The target is a lipoprotein SmpA/OmlA domain-containing protein from Nitrospirota: MTMIKTIRCLSGIGVLALMAGCASMPTLEQQEQLVQANNLVLDQITTRAVVNAWGKPPLYHSEFSYFFVMPDFRVIPRSRVGTGEAPKGWKAGVHAGEGVYFAYPDRGWLLVFLDDRLAYKEELKAEELRALAKSWAYEDRFKTRLDEAPRP

The starting design is a minibinder of 68 residues: DEILRRLKEALEYYQEELAFNIRILNGEEEPMEGFDEEDIKYLIEYSKDKIADLKVAIAVRKAELAAQ

The two are predicted to dock like this:
Amino acid sequence: MTMIKTIRCLSGIGVLALMAGCASMPTLEQQEQLVQANNLVLDQITTRAVVNAWGKPPLYHSEFSYFFVMPDFRVIPRSRVGTGEAPKGWKAGVHAGEGVYFAYPDRGWLLVFLDDRLAYKEELKAEELRALAKSWAYEDRFKTRLDEAPRP
Amino acid sequence: DEILRRLKEALEYYQEELAFNIRILNGEEEPMEGFDEEDIKYLIEYSKDKIADLKVAIAVRKAELAAQ
């Protein structure tokens, strides 16, 4: 029995993660097909796949980001975006890192990636996505102002 | 712990942003170019939400570290 047959979606949705720690990840082409089908599976889609399928996001941002999973329920700690399902395999606790944000106003999607894996998705109206992008611009300018302020 | 440090830095950042924007509404600070009063009110609520979320995230991370 080959490893692929053992780990397929029926009985053999794999344990490919056992063989190299990462074998459950779909190929780039498979990821692109998921995106094209509007099937945005958490933890299985990279930024490259979204760009290949949908093009460059019209609105883009990056910042330190955090998400957390509570022991008794799953929570993504963004008050604006509410609670949602966590990526498959995330344990209870805080998951944080450099977040990459793709926003597609015409498609109505906000996508957030950690470690180049889709960690969060939310369907938002175009005006909400544009308002979010304006807040990103504000924060960039405010951060510059803080960095230029004299320090004792 | 790097995550806890970064969460605390973010908390301080939003507390400063909130205070700055409140001073703008009180006439104690000049608004940044391109952002009107409605923008500032939105940003104040955004900062309050981030602060609340960060306090929860910090507490969760502390509990996680204590359980190790």

The binder's two helices and connecting loop cover two patches on the target. One is a strand surface carrying F64, Y66, F68 and V94; the other is a helical stretch from K134 to L146 that displays Y138 and F142. Every structure and effect described here is computed rather than measured. Each candidate is made from, and compared with, the best design so far, called the reference.

## Candidate 1

I3M, I40Y, K50Y and D53E enter the starting design together. I3 contacts target A96, I40 meets target Y138, and K50 only grazes the surface. D53 lies against target Y66, R78 and S79, hydrogen bonding to the S79 backbone.

For this binder, predicted association is strongly disfavored relative to the reference. No reliable bound arrangement emerges, so the loss cannot be traced to one mutation.

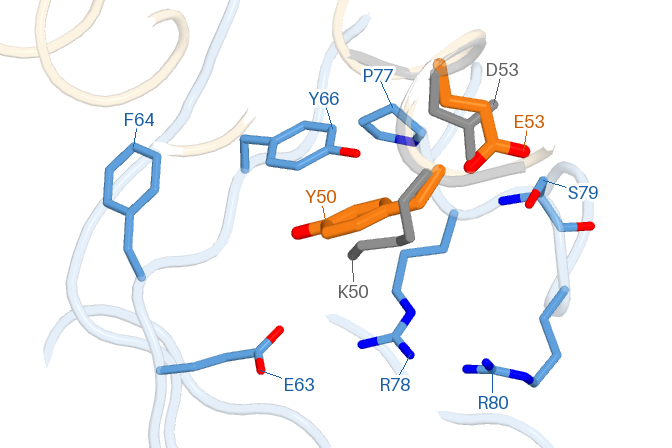
D53E and K50Y are overlaid on the earlier pose near target Y66 and S79, with old side chains gray, new ones orange and target residues blue. Here and below, any dashes link polar atoms that lie close in one sampled model; the description keeps to bonds found in a majority of the models.

## Candidate 2

E64W replaces a helix 2 glutamate that hydrogen bonds to the backbone of target V94.

With E64W, the binder is predicted to grip the target far worse, and its placement becomes uncertain. Tryptophan probably forfeits the bond while adding awkward bulk.

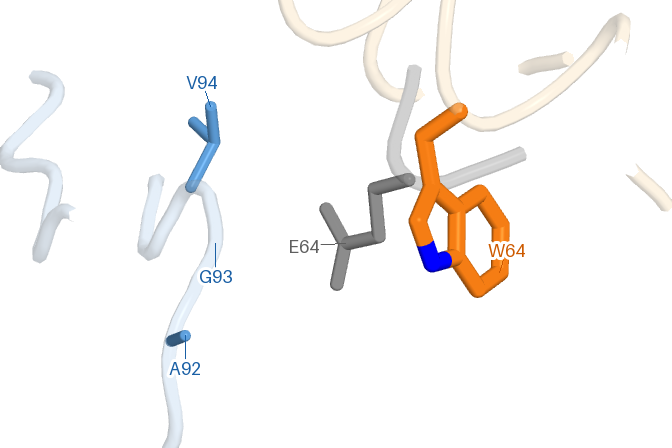
E64W is overlaid on the earlier pose beside target A92, G93 and V94.

## Candidate 3

V56E puts a charge on helix 2 where valine rests against target F68.

Swapping it in is expected to leave an equally good binder, and the reference stands. Glutamate still meets the ring, plausibly through its methylene groups, although binder D49 loses contact with target S79.

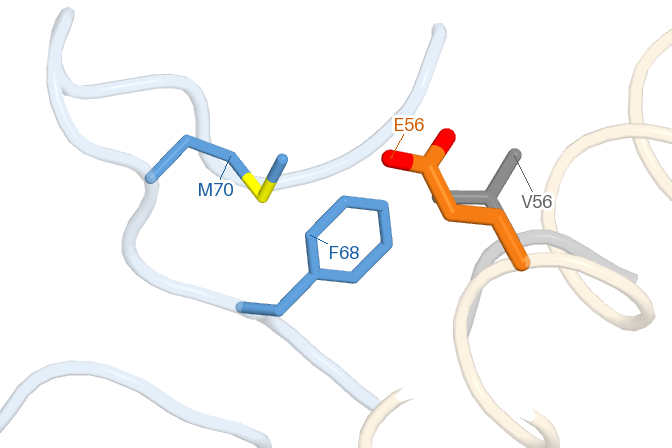
V56E is shown with target F68 and M70.

## Candidate 4

This candidate combines E17M, M32A, D49T and D53R. E17 in helix 1 and M32 in the loop both touch target Y138 and F142, while the aspartates adjoin target S79.

Modelled association is heavily disfavored, with no dependable pose. Lost methionine packing or the charge reversal at position 53 could be responsible, but neither is tested alone.

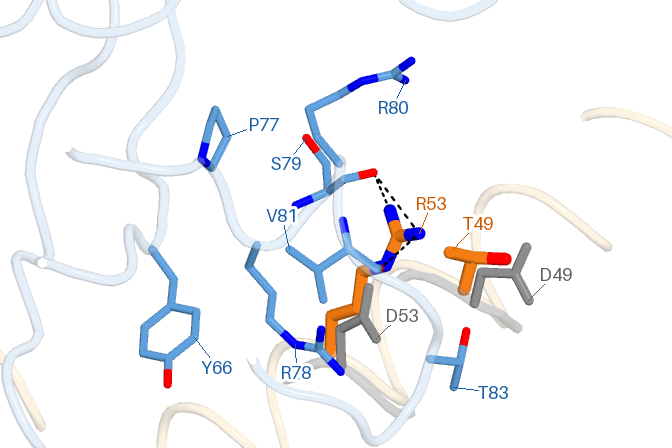
D53R and D49T appear near target Y66, R78 and S79.

## Candidate 5

I40A shortens a helix 2 side chain that leans on target Y138.

The predicted grip is far worse, and the binder has no clear position. Alanine likely leaves a gap beside the tyrosine ring that a larger hydrophobic residue fills.

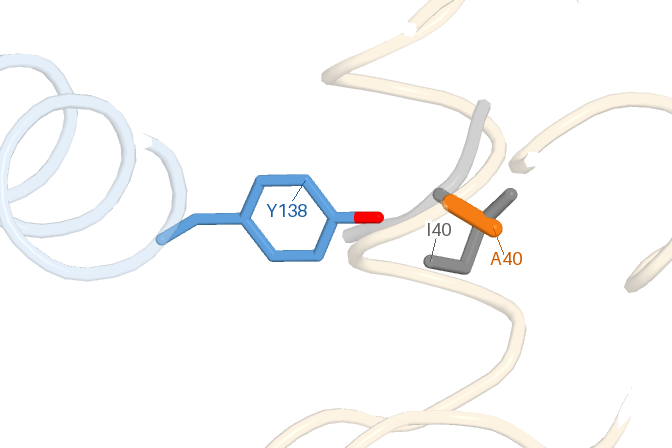
I40A is shown beside target Y138.

## Candidate 6

Y42H changes a helix 2 tyrosine that only brushes target R80 and S135.

The swap leaves predicted binding about the same and is not kept. Histidine just skims target S135, suggesting that this peripheral position contributes little.

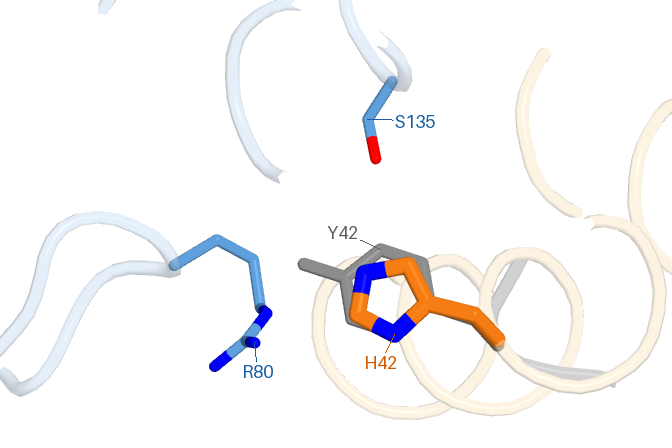
Y42H is shown with target R80 and S135.

## Candidate 7

Y13F removes a hydroxyl from helix 1. The tyrosine hydrogen bonds to the backbone of target E139 and nestles against target F142, K143 and L146.

For the binder carrying Y13F, computed association is strongly disfavored. No trustworthy pose remains, but the result suggests that the starting design relies on that hydrogen bond.

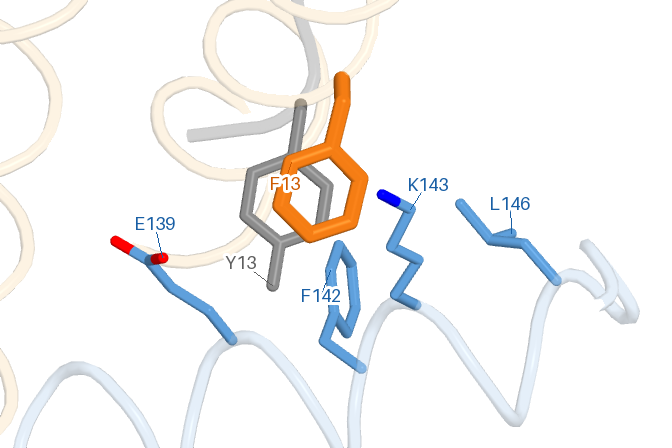
Y13F appears among target E139, F142, K143 and L146.

## Candidate 8

R6I, N21V, Y46E and R61I span both helices. R6 touches target F64, N21 hydrogen bonds to target Y138, Y46 meets target R80 and E139, and R61 lies on target V94.

This binder is predicted to hold the target far less well and cannot be placed reliably. Valine's inability to keep the side-chain hydrogen bond is one of several possible causes.

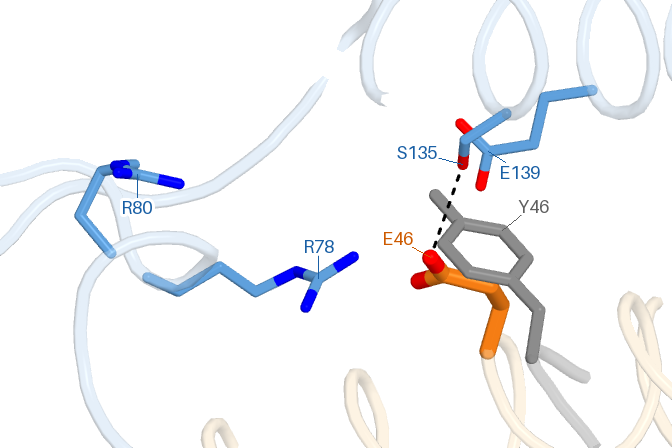
Y46E is shown near target R80, S135 and E139.

## Candidate 9

L7K, Y13W, Y14I and E17N all fall in helix 1. L7 contacts target F64 and Y66, while the other three face the target helix around E139.

Together they are expected to make a much weaker binder, with no settled pose. Burying a lysine among aromatic rings or enlarging residue 13 may be costly, though the effects cannot be separated.

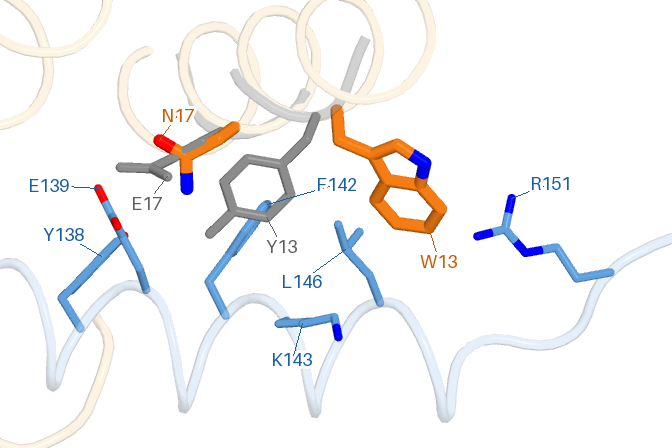
Y13W and E17N are overlaid on the earlier pose near target Y138, E139 and F142.

## Candidate 10

R6M removes the charge from a helix 1 residue lying against target F64.

Predicted association falls far below that of the reference, which is still the starting design, and the bound geometry is unresolved. A polar tip may suit this spot near target E98, but the original contact does not explain so large a loss.

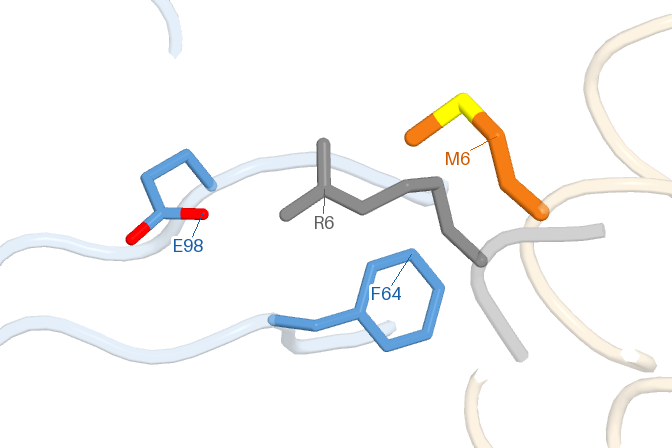
R6M is shown with target F64 and E98.

## Candidate 11

A10K lengthens a helix 1 residue that has no consistent contact with the target.

With A10K, the binder is predicted to grip far better, and it becomes the reference. Lysine forms a salt bridge with target E63, hydrogen bonds to the target F64 backbone and lies along target Y66. The gain likely comes from reaching an unused site that suits both its hydrocarbon stem and its charged tip.

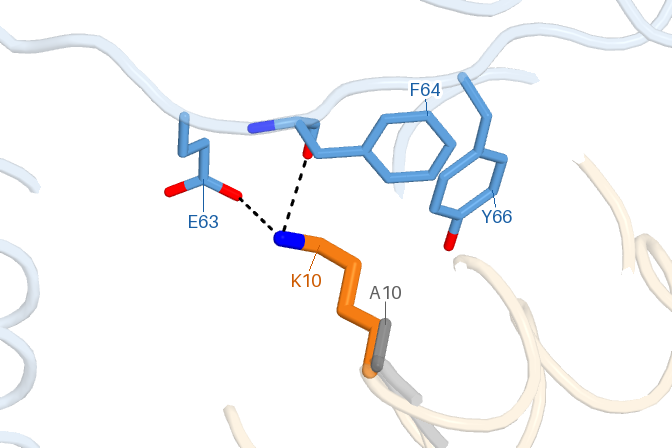
A10K appears beside target E63, F64 and Y66.

## Candidate 12

Y13F, E17L, F20H and F35Y all face the target helix. In the current reference, Y13 touches target E139, F142, K143 and L146 without its earlier hydrogen bond. E17 contacts target Y138 and F142, F20 meets target F142 and R145, and loop residue F35 rests on target K134, Y138 and R141.

Swapping in all four gives a stronger predicted binder and the next reference. F13 and L17 keep their predecessors' contacts, H20 hydrogen bonds to target Y138, and Y35 bonds to the backbone at target K134 and Y138. Leucine plausibly suits the aromatic surface better than glutamate, but credit belongs to the set. Y13F, damaging earlier, may be tolerated because the hydroxyl's bond is already gone.

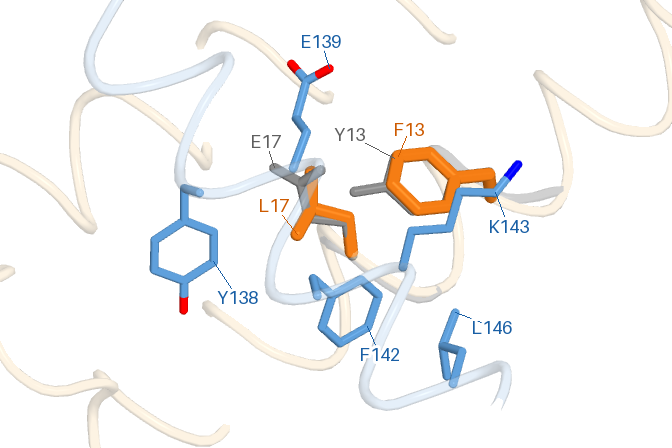
Y13F and E17L are shown with target Y138, E139, F142 and L146.

## Candidate 13

R6Q replaces an arginine that now both touches target F64 and forms a salt bridge with target E98.

Predicted association is on par with the reference, which is retained. Glutamine keeps only the F64 contact, so the salt bridge seems dispensable. The contrast with R6M could reflect either glutamine's polarity or the improved interface around it.

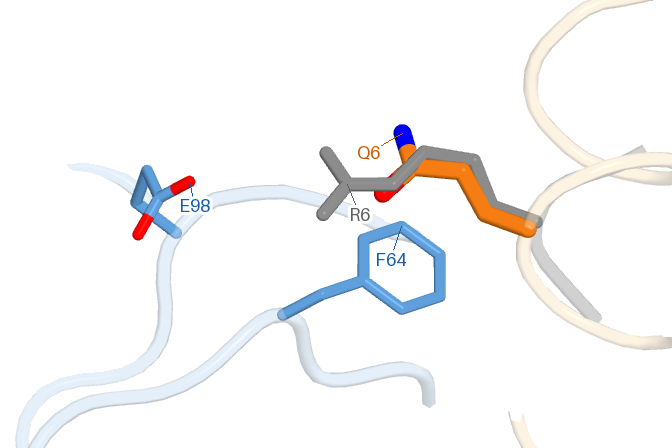
R6Q is shown with target F64 and E98.

## Candidate 14

E16K, I40F, D49V and L54I come together. E16 touches target F142, I40 target Y138 and L54 target Y66; D49 now has no regular partner.

The modelled grip is about the same, and none is carried forward. The contacts persist, with K16 also reaching target L146 and the I54 backbone bonding to target Y66. Phenylalanine at position 40 apparently supplies the bulk that alanine lacks.

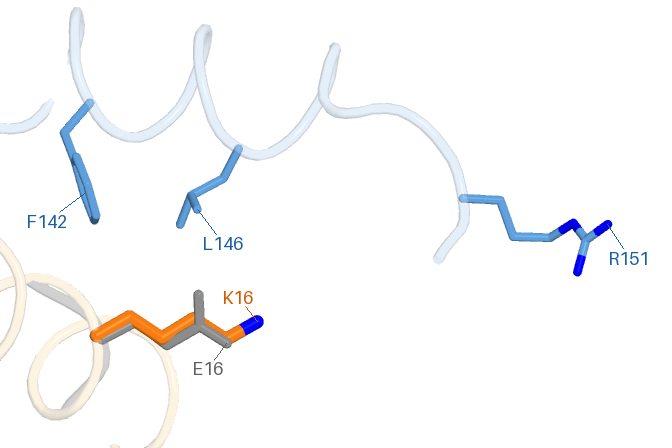
E16K appears near target F142, L146 and R151.

## Candidate 15

L7V trims the helix 1 leucine that sits against target F64 and Y66.

The exchange is expected to leave an equally good binder, so the reference is unchanged. Valine scarcely reaches either ring, implying that close packing here is not essential in this design.

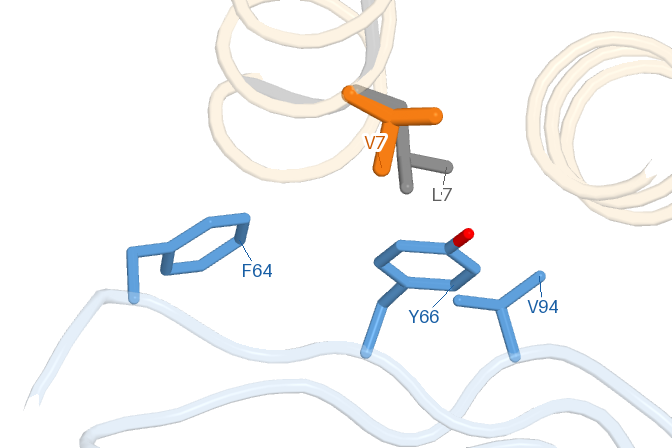
L7V is shown with target F64, Y66 and V94.

## Candidate 16

The mutations are L7M, L17Y, Y42L and D53W. L7 contacts target F64 and Y66, L17 target Y138 and F142, and Y42 target A131. D53 now only skirts target Y66, P77 and S79.

For this binder, computed association is strongly disfavored. W53 gains contacts with target F68, R78, A86 and W90, yet binder K10 leaves target Y66 and binder N21 loses its hydrogen bond to target Y138. The larger rings may shift the binder, creating contacts at the expense of more useful ones.

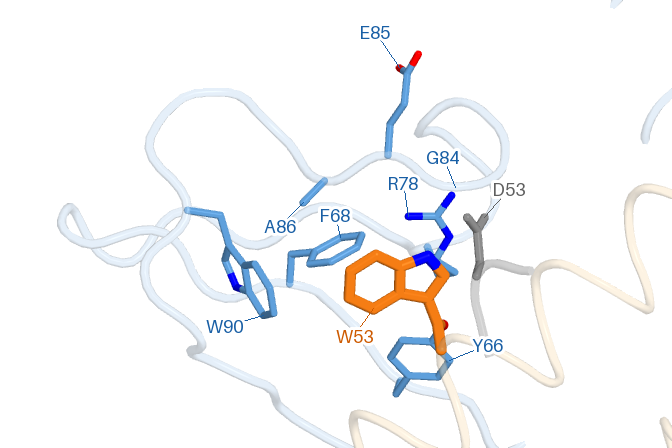
D53W appears among target F68, R78, A86 and W90.

## Candidate 17

K10R, M32V, L43F and E64M affect both patches. K10 engages target E63, F64 and Y66, and E64 bonds to the target V94 backbone. M32 spans target Y138, R141, F142 and R145, while L43 touches target S135 and Y138.

With these mutations, the predicted grip is worse. R10 keeps the polar bonds but loses target Y66, V32 reaches only target Y138, and M64 disengages; F43 retains the old partners. Any of these losses could contribute.

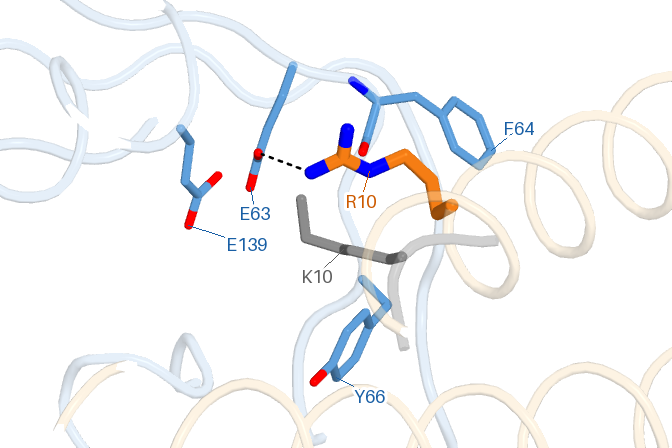
K10R is shown with target E63, F64 and Y66.

## Candidate 18

L43V shortens the helix 2 leucine that covers target S135 and Y138.

Swapping in valine is predicted to leave a weaker binder, so leucine stays. V43 no longer reaches target S135, and binder Y35 loses its bond to the target K134 backbone. Leucine's length probably helps seat this region against the target helix.

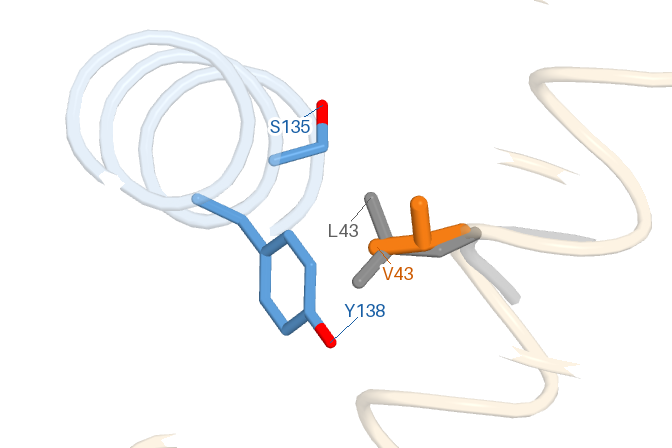
L43V is shown beside target S135 and Y138.

## The final design and its interface

The best design is candidate 12, which carries A10K, Y13F, E17L, F20H and F35Y and is predicted to bind far better than the start: DEILRRLKEKLEFYQELLAHNIRILNGEEEPMEGYDEEDIKYLIEYSKDKIADLKVAIAVRKAELAAQ

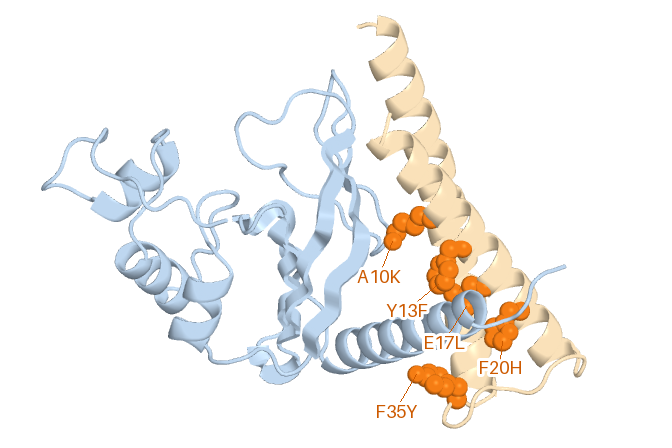
The final complex shows the target in pale blue, the binder in pale orange and the mutated side chains as orange spheres.

On the strand patch, the predictions favor lysine at binder position 10, where it reaches target E63, the F64 backbone and Y66. This is the only gain isolated to one mutation. They also favor keeping binder E64 as a hydrogen bond acceptor for the target V94 backbone.

Around target Y138 and F142, they favor substantial hydrophobic side chains, most clearly at binder positions 40 and 43. Support for binder L17 and M32, and for hydrogen bonding by H20, N21 and Y35, comes only from grouped mutations. Binder position 13 suits an aromatic ring, with loss of its hydroxyl tolerated only alongside other changes.

Binder positions 7, 42 and 56 accept some variation, and position 6 accepts glutamine in the improved design. The predictions argue against shortening residues 40 or 43, placing tryptophan at 64 and, less certainly, enlarging residue 53. Overall, they favor a binder that covers the target's aromatic rings with well-fitted nonpolar groups and sets polar tips where they can reach its charges and exposed backbone.